Mutations in a minibinder directed at a Psychrobacter KTSC domain-containing protein

A tyrosine stands at the centre of the site on this target, a KTSC domain-containing protein from Psychrobacter. It projects from a glutamate-rich helix, a turn away from a phenylalanine, and faces a 92-residue helical minibinder. All structures and outcomes described here are model predictions, and none comes from experiment.

Target sequence: MFLVIQNDTINLNDISRISKEGSTIKVYFISQSSAAVYEYDTESDASEVEYKIFKNLEEKKLVV

Starting binder sequence: SRNLERKIETVREIFEDNRDELTPEVQEELEEILDDLYELYPKIRALAAALGAAGGEDAELAAELAELISQAEKKIARFYDIFLSFRRAAAN

A model of the two together, with the target as the first chain:
């Protein structure tokens, strides 16, 4: 299963943490020490993305 | 439609879709945010119209409009912070 975010496709099994910091989303990895950083125009844009990620993970975790 | 209007409608729909699962405290906090957003939005529309009538060249109107938009954006972000904090706690 994959997270599609901006121009990236990320293996969910490699994600250790996702956080929102102001208007950015950070994705942390098990396989590496550096995070991927995704910037948005506004904090509410980043909040909406974080919600969509959470909602999709919640639905797929229950089905998969 | 306007980006801000869509964002406000989105959080309203999230609230209504999840109303039954919210604690009274979270429901009250999210309702207060929604009330504030619905009060702000007509003011934002009025300022945008006034600025348009001034040809976009009224610096005080532009600053006031930007401030109210900033306030609305922060309230939308706060809605998501509260909602997601609640849903994460419930998932554990």
């Amino acid at each position: 299963m994959f997270l599609v975010i901006q121009n990236d496709t990320i293996n969910l099994n490699d994600i250790s943490r996702i956080s929102k910091e102001g208007s950015t989303i950070k994705v942390y990895f098990i396989s590496q020490s550096s995070a991927a950083v995704y910037e948005y125009d506004t904090e509410s844009d980043a909040s909406e993305v974080e919600y969509k990620i959470f909602k999709n993970l919640e639905e797929k975790k229950l089905v998969v | 439609s306007r980006n801000l209007e869509r964002k406000i409608e989105t959080v309203r729909e999230i609230f209504e879709d999840n109303r039954d699962e919210l604690t009274p405290e979270v429901q009250e906090e999210l309702e207060e945010i929604l009330d504030d957003l619905y009060e702000l939005y007509p003011k934002i529309r009025a300022l945008a119209a006034a600025l348009g009538a001034a040809g976009g060249e009224d610096a005080e109107l532009a600053a006031e409009l930007a401030e109210l938009i900033s306030q609305a954006e922060k309230k939308i972000a706060r809605f998501y912070d509260i909602f997601l904090s609640f849903r994460r706690a419930a998932a554990n």

Binder helix 3 runs along the target helix, with Y80, F83 and L84 gathered around that tyrosine, target Y51. Binder helix 1 adds I14 to the cluster, while its R6 and K7 form salt bridges with target E48 and D45, respectively. Each design is made from, and compared with, the best one so far, called the parent.

For the E73D and L84I variant, predicted binding is far better. Binder E73 hydrogen bonds to target T42 and S44; the shorter D73 keeps these partners and also bonds to the backbone of target E43 and S44, despite the nearby charge of E43. A carboxylate generally suits the exposed backbone amides at the start of a helix, which may explain the gain. Binder I84 lies against target E50, Y51 and F54, as leucine does. The mutations are not tested separately, and both are carried forward.

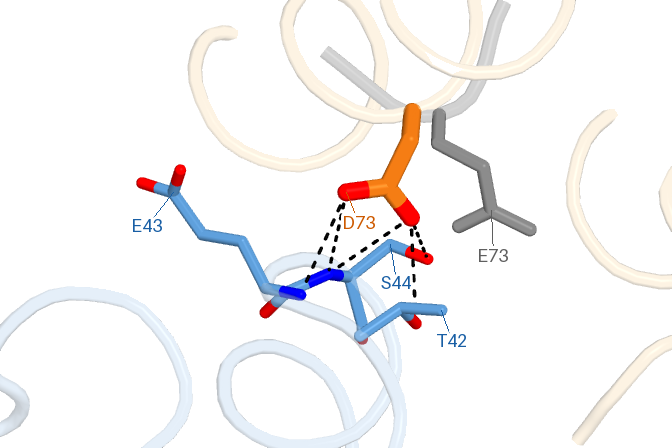
Binder mutation E73D beside target T42, E43 and S44, with the old side chain gray, the new one orange and target residues blue. Throughout, dashed lines are the polar contacts of just the one model drawn; the description keeps to bonds found in a majority of the models.

R2N and N92K, applied to this parent, yield a binder predicted to be about equivalent. Binder position 2 gives up a salt bridge with target D41, and position 92 only grazes target V64 with either side chain. These terminal loop positions appear to matter little, and the parent is retained.

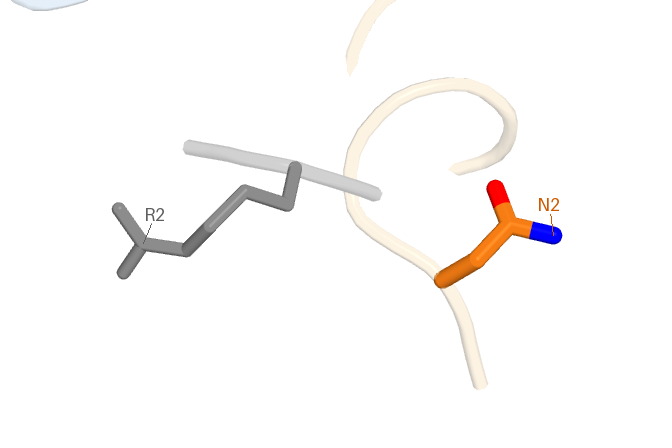
Binder mutation R2N, with the old binder laid onto the new pose and no target residue near enough to draw.

According to the model, Y80F with I84M likely diminishes binding greatly. In the parent, binder Y80 rests on target S47, E48 and Y51, next to the patch covered by binder I84. The variant cannot be placed reliably on the target, so contacts do not show whether the missing hydroxyl or the more flexible methionine is responsible. Neither is kept.

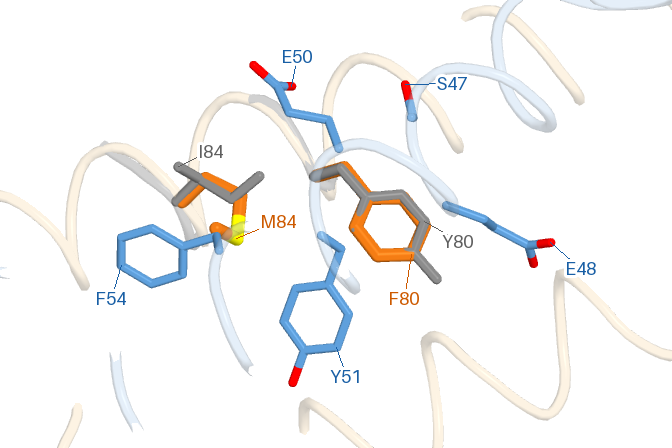
Binder mutations Y80F and I84M, laid onto the parent's pose, with target S47, E48, E50, Y51 and F54.

If D73T and I84H were made, binding would be expected to suffer severely. No dependable pose emerges, and the pair is dropped. Threonine lacks the carboxylate that binder D73 offers to target T42, E43 and S44, and histidine puts a polar ring where binder I84 meets the target's aromatic residues. Either could account for the loss.

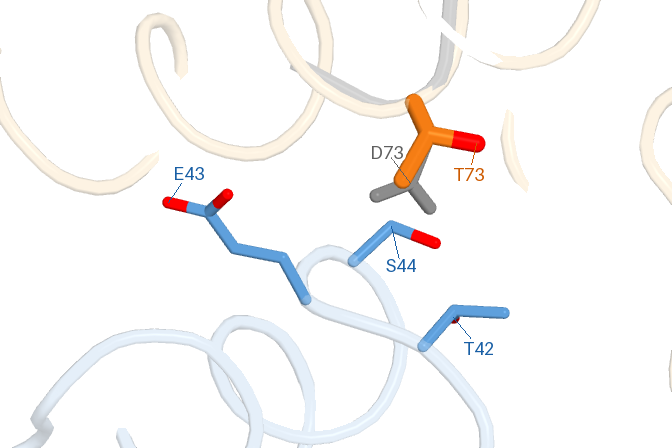
Binder mutation D73T with target T42, E43 and S44.

With R87K and R88D, affinity is predicted to decrease. Binder K87 still lies on target F54 but lacks the arginine's salt bridge to target E58, and binder D88 scarcely reaches the F54 ring that R88 covers. Shorter reach and added negative charge beside an acidic helix are plausible causes. The parent stands.

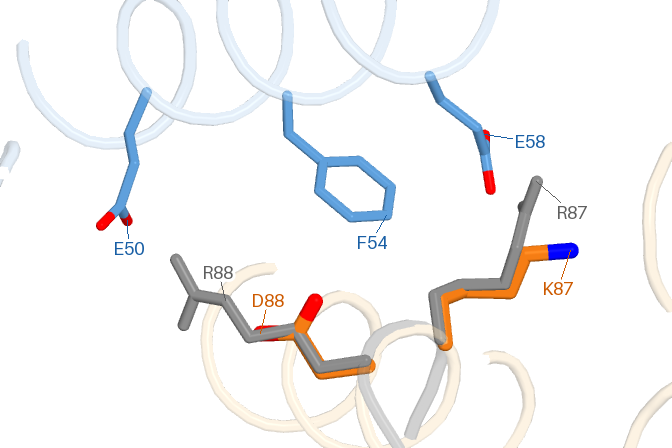
Binder mutations R87K and R88D with target E50, F54 and E58.

For the S1N and R87N variant, modelled binding is worse. Binder position 1 loses its backbone hydrogen bond to target D45. Binder N87 stays against target F54, but a short, neutral amide cannot form the salt bridge to target E58. Either lost interaction may contribute, and neither mutation is adopted.

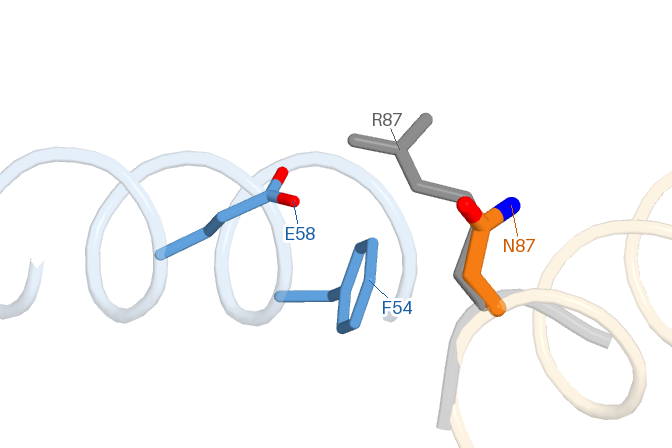
Binder mutation R87N with target F54 and E58.

K7H and I14W, applied together, yield a far looser binder in the prediction. In the parent, binder K7 hydrogen bonds to target T42 and S44 and pairs with D45, while binder I14 touches target Y51. Histidine is shorter than lysine and mostly uncharged, and tryptophan may crowd the cluster, but the variant's placement is too uncertain to confirm either explanation. Both are discarded.

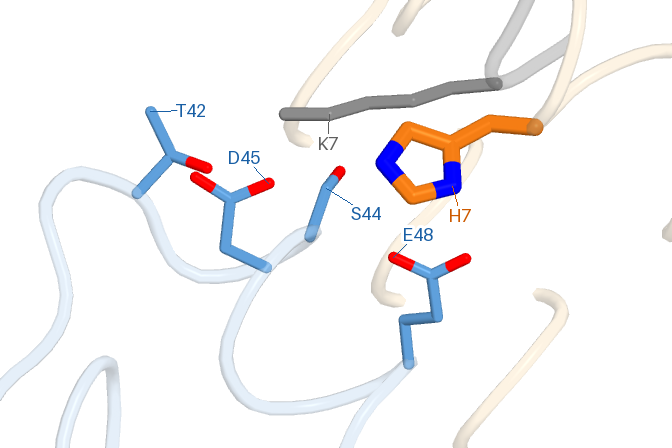
Binder mutation K7H with target T42, S44, D45 and E48.

From what the model says, D81S with A91H likely enhances binding. Binder D81 sits near the like charges of target E43 and E50, whereas S81 is neutral and makes no lasting contact. Binder A91 only brushes target V63 and V64, whereas H91 lies against V63 and E58 and hydrogen bonds to the latter. Relief of repulsion and a longer interface may both help. This design becomes the parent.

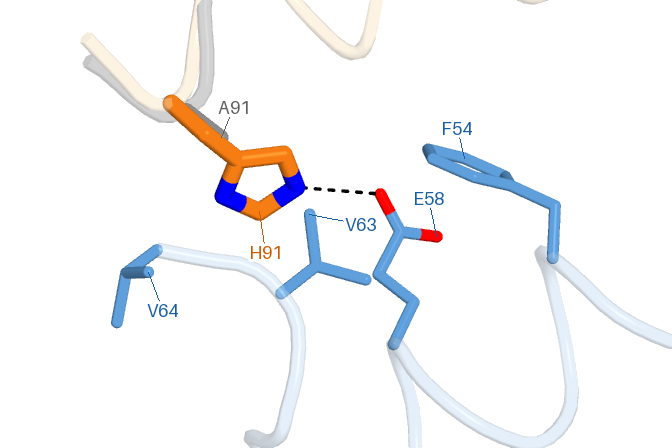
Binder mutation A91H with target F54, E58, V63 and V64.

If I14W and I84Y were made in this new parent, the model suggests that binding would be compromised. Binder W14 keeps the contact with target Y51 and adds K55, and binder Y84 covers the same residues as isoleucine. Other contacts appear too, including a hydrogen bond from binder R87 to target Y51. The contacts therefore do not explain the decline, although the larger rings may fit less comfortably. The mutations are not kept.

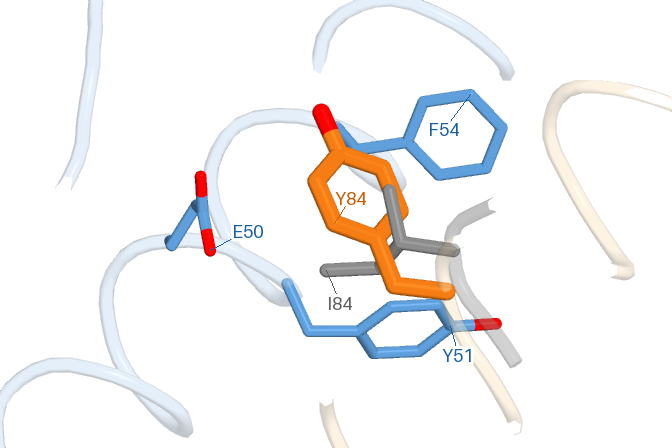
Binder mutation I84Y with target E50, Y51 and F54.

With K7S and H91F, computed affinity falls sharply. Binder S7 loses the lysine's hold on target T42, S44 and D45. Nearby, binder R6 loses its salt bridge to target E48, and binder D73 its bond to the backbone of target E43. Binder F91 still touches target E58 and V63 and adds F54, but cannot hydrogen bond to E58. The spread of losses suggests that K7 steadies its polar neighbours, though H91F may share the blame. The parent is unchanged.

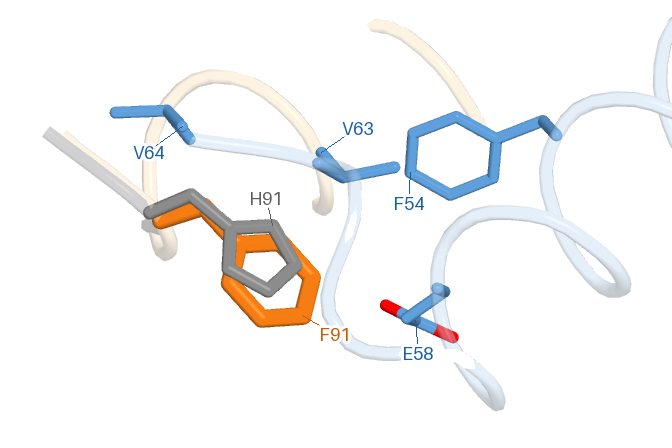
Binder mutation H91F with target F54, E58, V63 and V64.

For the T10F and Q71E variant, predicted binding is about the same. Binder T10 hardly meets target E48, while F10 lies across E48, Y51 and K52. Binder position 71 stays out of steady contact, and binder I84 loses touch with target F54. The added packing brings no evident net benefit, and the pair is left behind.

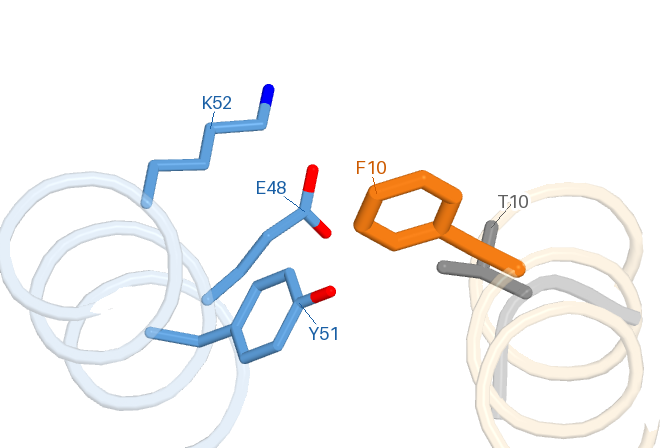
Binder mutation T10F with target E48, Y51 and K52.

I84L and R87K, applied to the parent, yield a binder modelled as roughly its equal. Binder L84 keeps target E50, Y51 and F54, and here binder K87 preserves both the F54 contact and the E58 salt bridge. Binder R88 leaves F54, and binder H91 shifts its packing from target E58 to V64. Lysine thus seems acceptable when the bridge survives, and the tolerance of leucine hints that E73D supplies much of the first design's gain. The parent is retained.

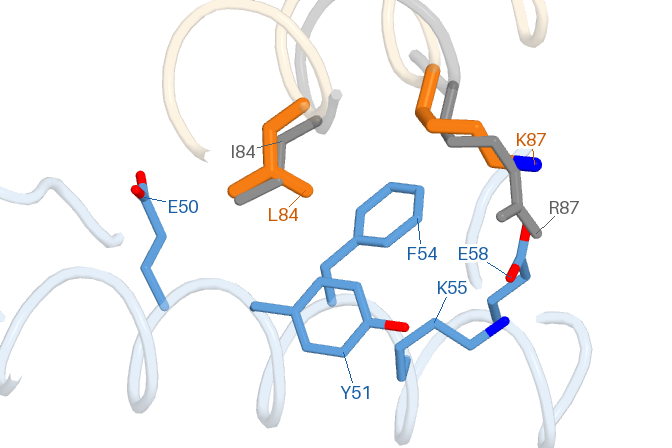
Binder mutations I84L and R87K with target E50, Y51, F54, K55 and E58.

The model indicates that A77P with F83W likely diminishes binding. Binder P77 extends the alanine's contact with target E43 to S44 and S47, and binder W83 stays on target Y51. However, binder D73 no longer packs against S44, nor binder I84 against Y51. Proline may distort helix 3, or the larger ring may displace its neighbour. Neither is carried forward.

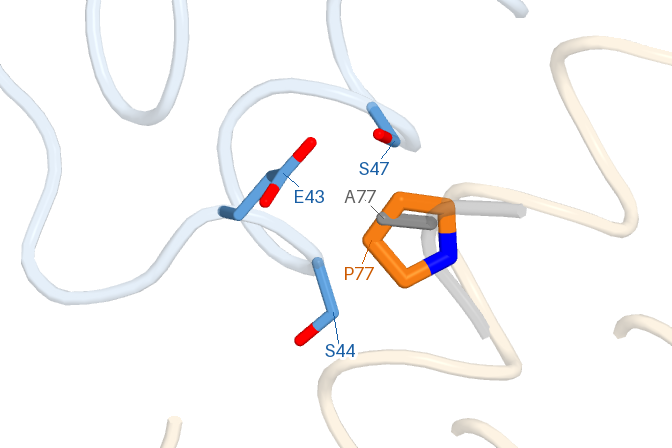
Binder mutation A77P with target E43, S44 and S47.

If K7Y and I84T were made, predicted binding would be badly compromised. The model finds no trustworthy arrangement for this design, and it is set aside. Possible causes are the removal of the positive charge facing target D45 and the smaller, more polar side chain facing target Y51 and F54.

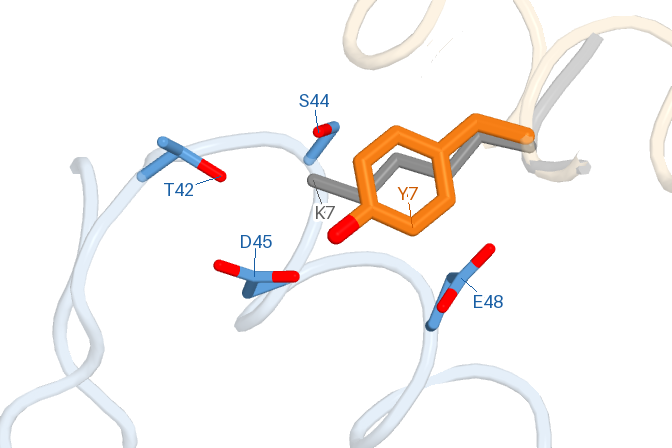
Binder mutation K7Y, laid onto the parent's pose, with target T42, S44, D45 and E48.

With I14L and D73E, affinity is expected to drop steeply. Binder L14 touches target Y51 as isoleucine does. Binder E73 keeps hydrogen bonds to target T42 and S44, including the S44 backbone, but loses the backbone of E43 and moves its packing from S44 to T42. Together with the first design, this suggests that glutamate is too long for the site, although a cost from I14L cannot be excluded. The parent stands.

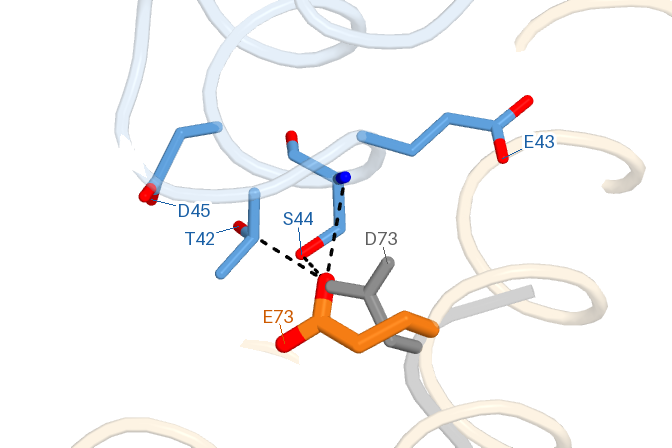
Binder mutation D73E with target T42, E43, S44 and D45.

For the F83W and I84M variant, computed binding is far worse. Binder W83 still meets target Y51, and binder M84 still meets E50, Y51 and F54. Further along, binder R88 loses target F54 and binder H91 loses target V63. Altered shapes in the central cluster may unseat the end of helix 3, but these modest changes only partly explain so large a loss. Neither mutation is kept.

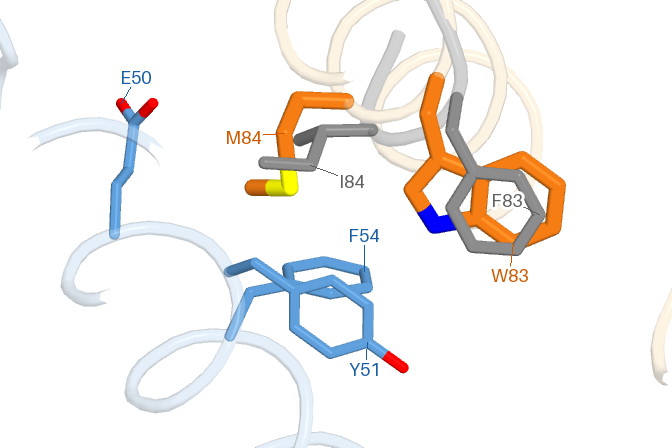
Binder mutations I84M and F83W with target E50, Y51 and F54.

The best design overall carries E73D, D81S, L84I and A91H. It is predicted to bind far better than the starting binder, and its interface is modelled with confidence.

Final binder sequence: SRNLERKIETVREIFEDNRDELTPEVQEELEEILDDLYELYPKIRALAAALGAAGGEDAELAAELAELISQADKKIARFYSIFISFRRAAHN

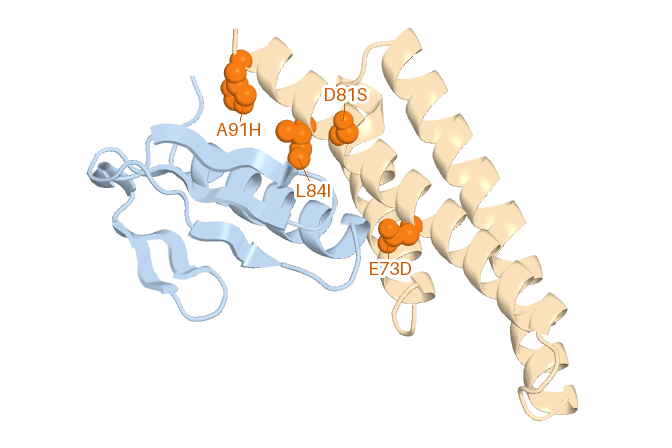
The whole final complex, with the target pale blue, the binder pale orange and side chains that differ from the start as orange spheres.

The predictions favor a binder with polar anchors at both ends of the target helix and a close hydrophobic fit between them, though paired mutations make each assignment an inference. At the start of the helix, they favor aspartate at binder position 73 against the backbone of target E43 and S44, and lysine at position 7 reaching target T42, S44 and D45, with binder R6 pairing with target E48. In the middle, binder I14, Y80, F83 and isoleucine or leucine at 84 enclose target Y51. At the far end, they favor long basic side chains at binder 87 and 88 over target F54, with position 87 and binder H91 both engaging target E58.

Designs fare worse in the predictions when they replace binder K7 or D73, put tryptophan at 14 or 83, put proline at 77, or bring methionine, an aromatic ring or a polar side chain to 84. Acidic residues at binder 81 and 88 also seem best avoided beside this glutamate-rich surface.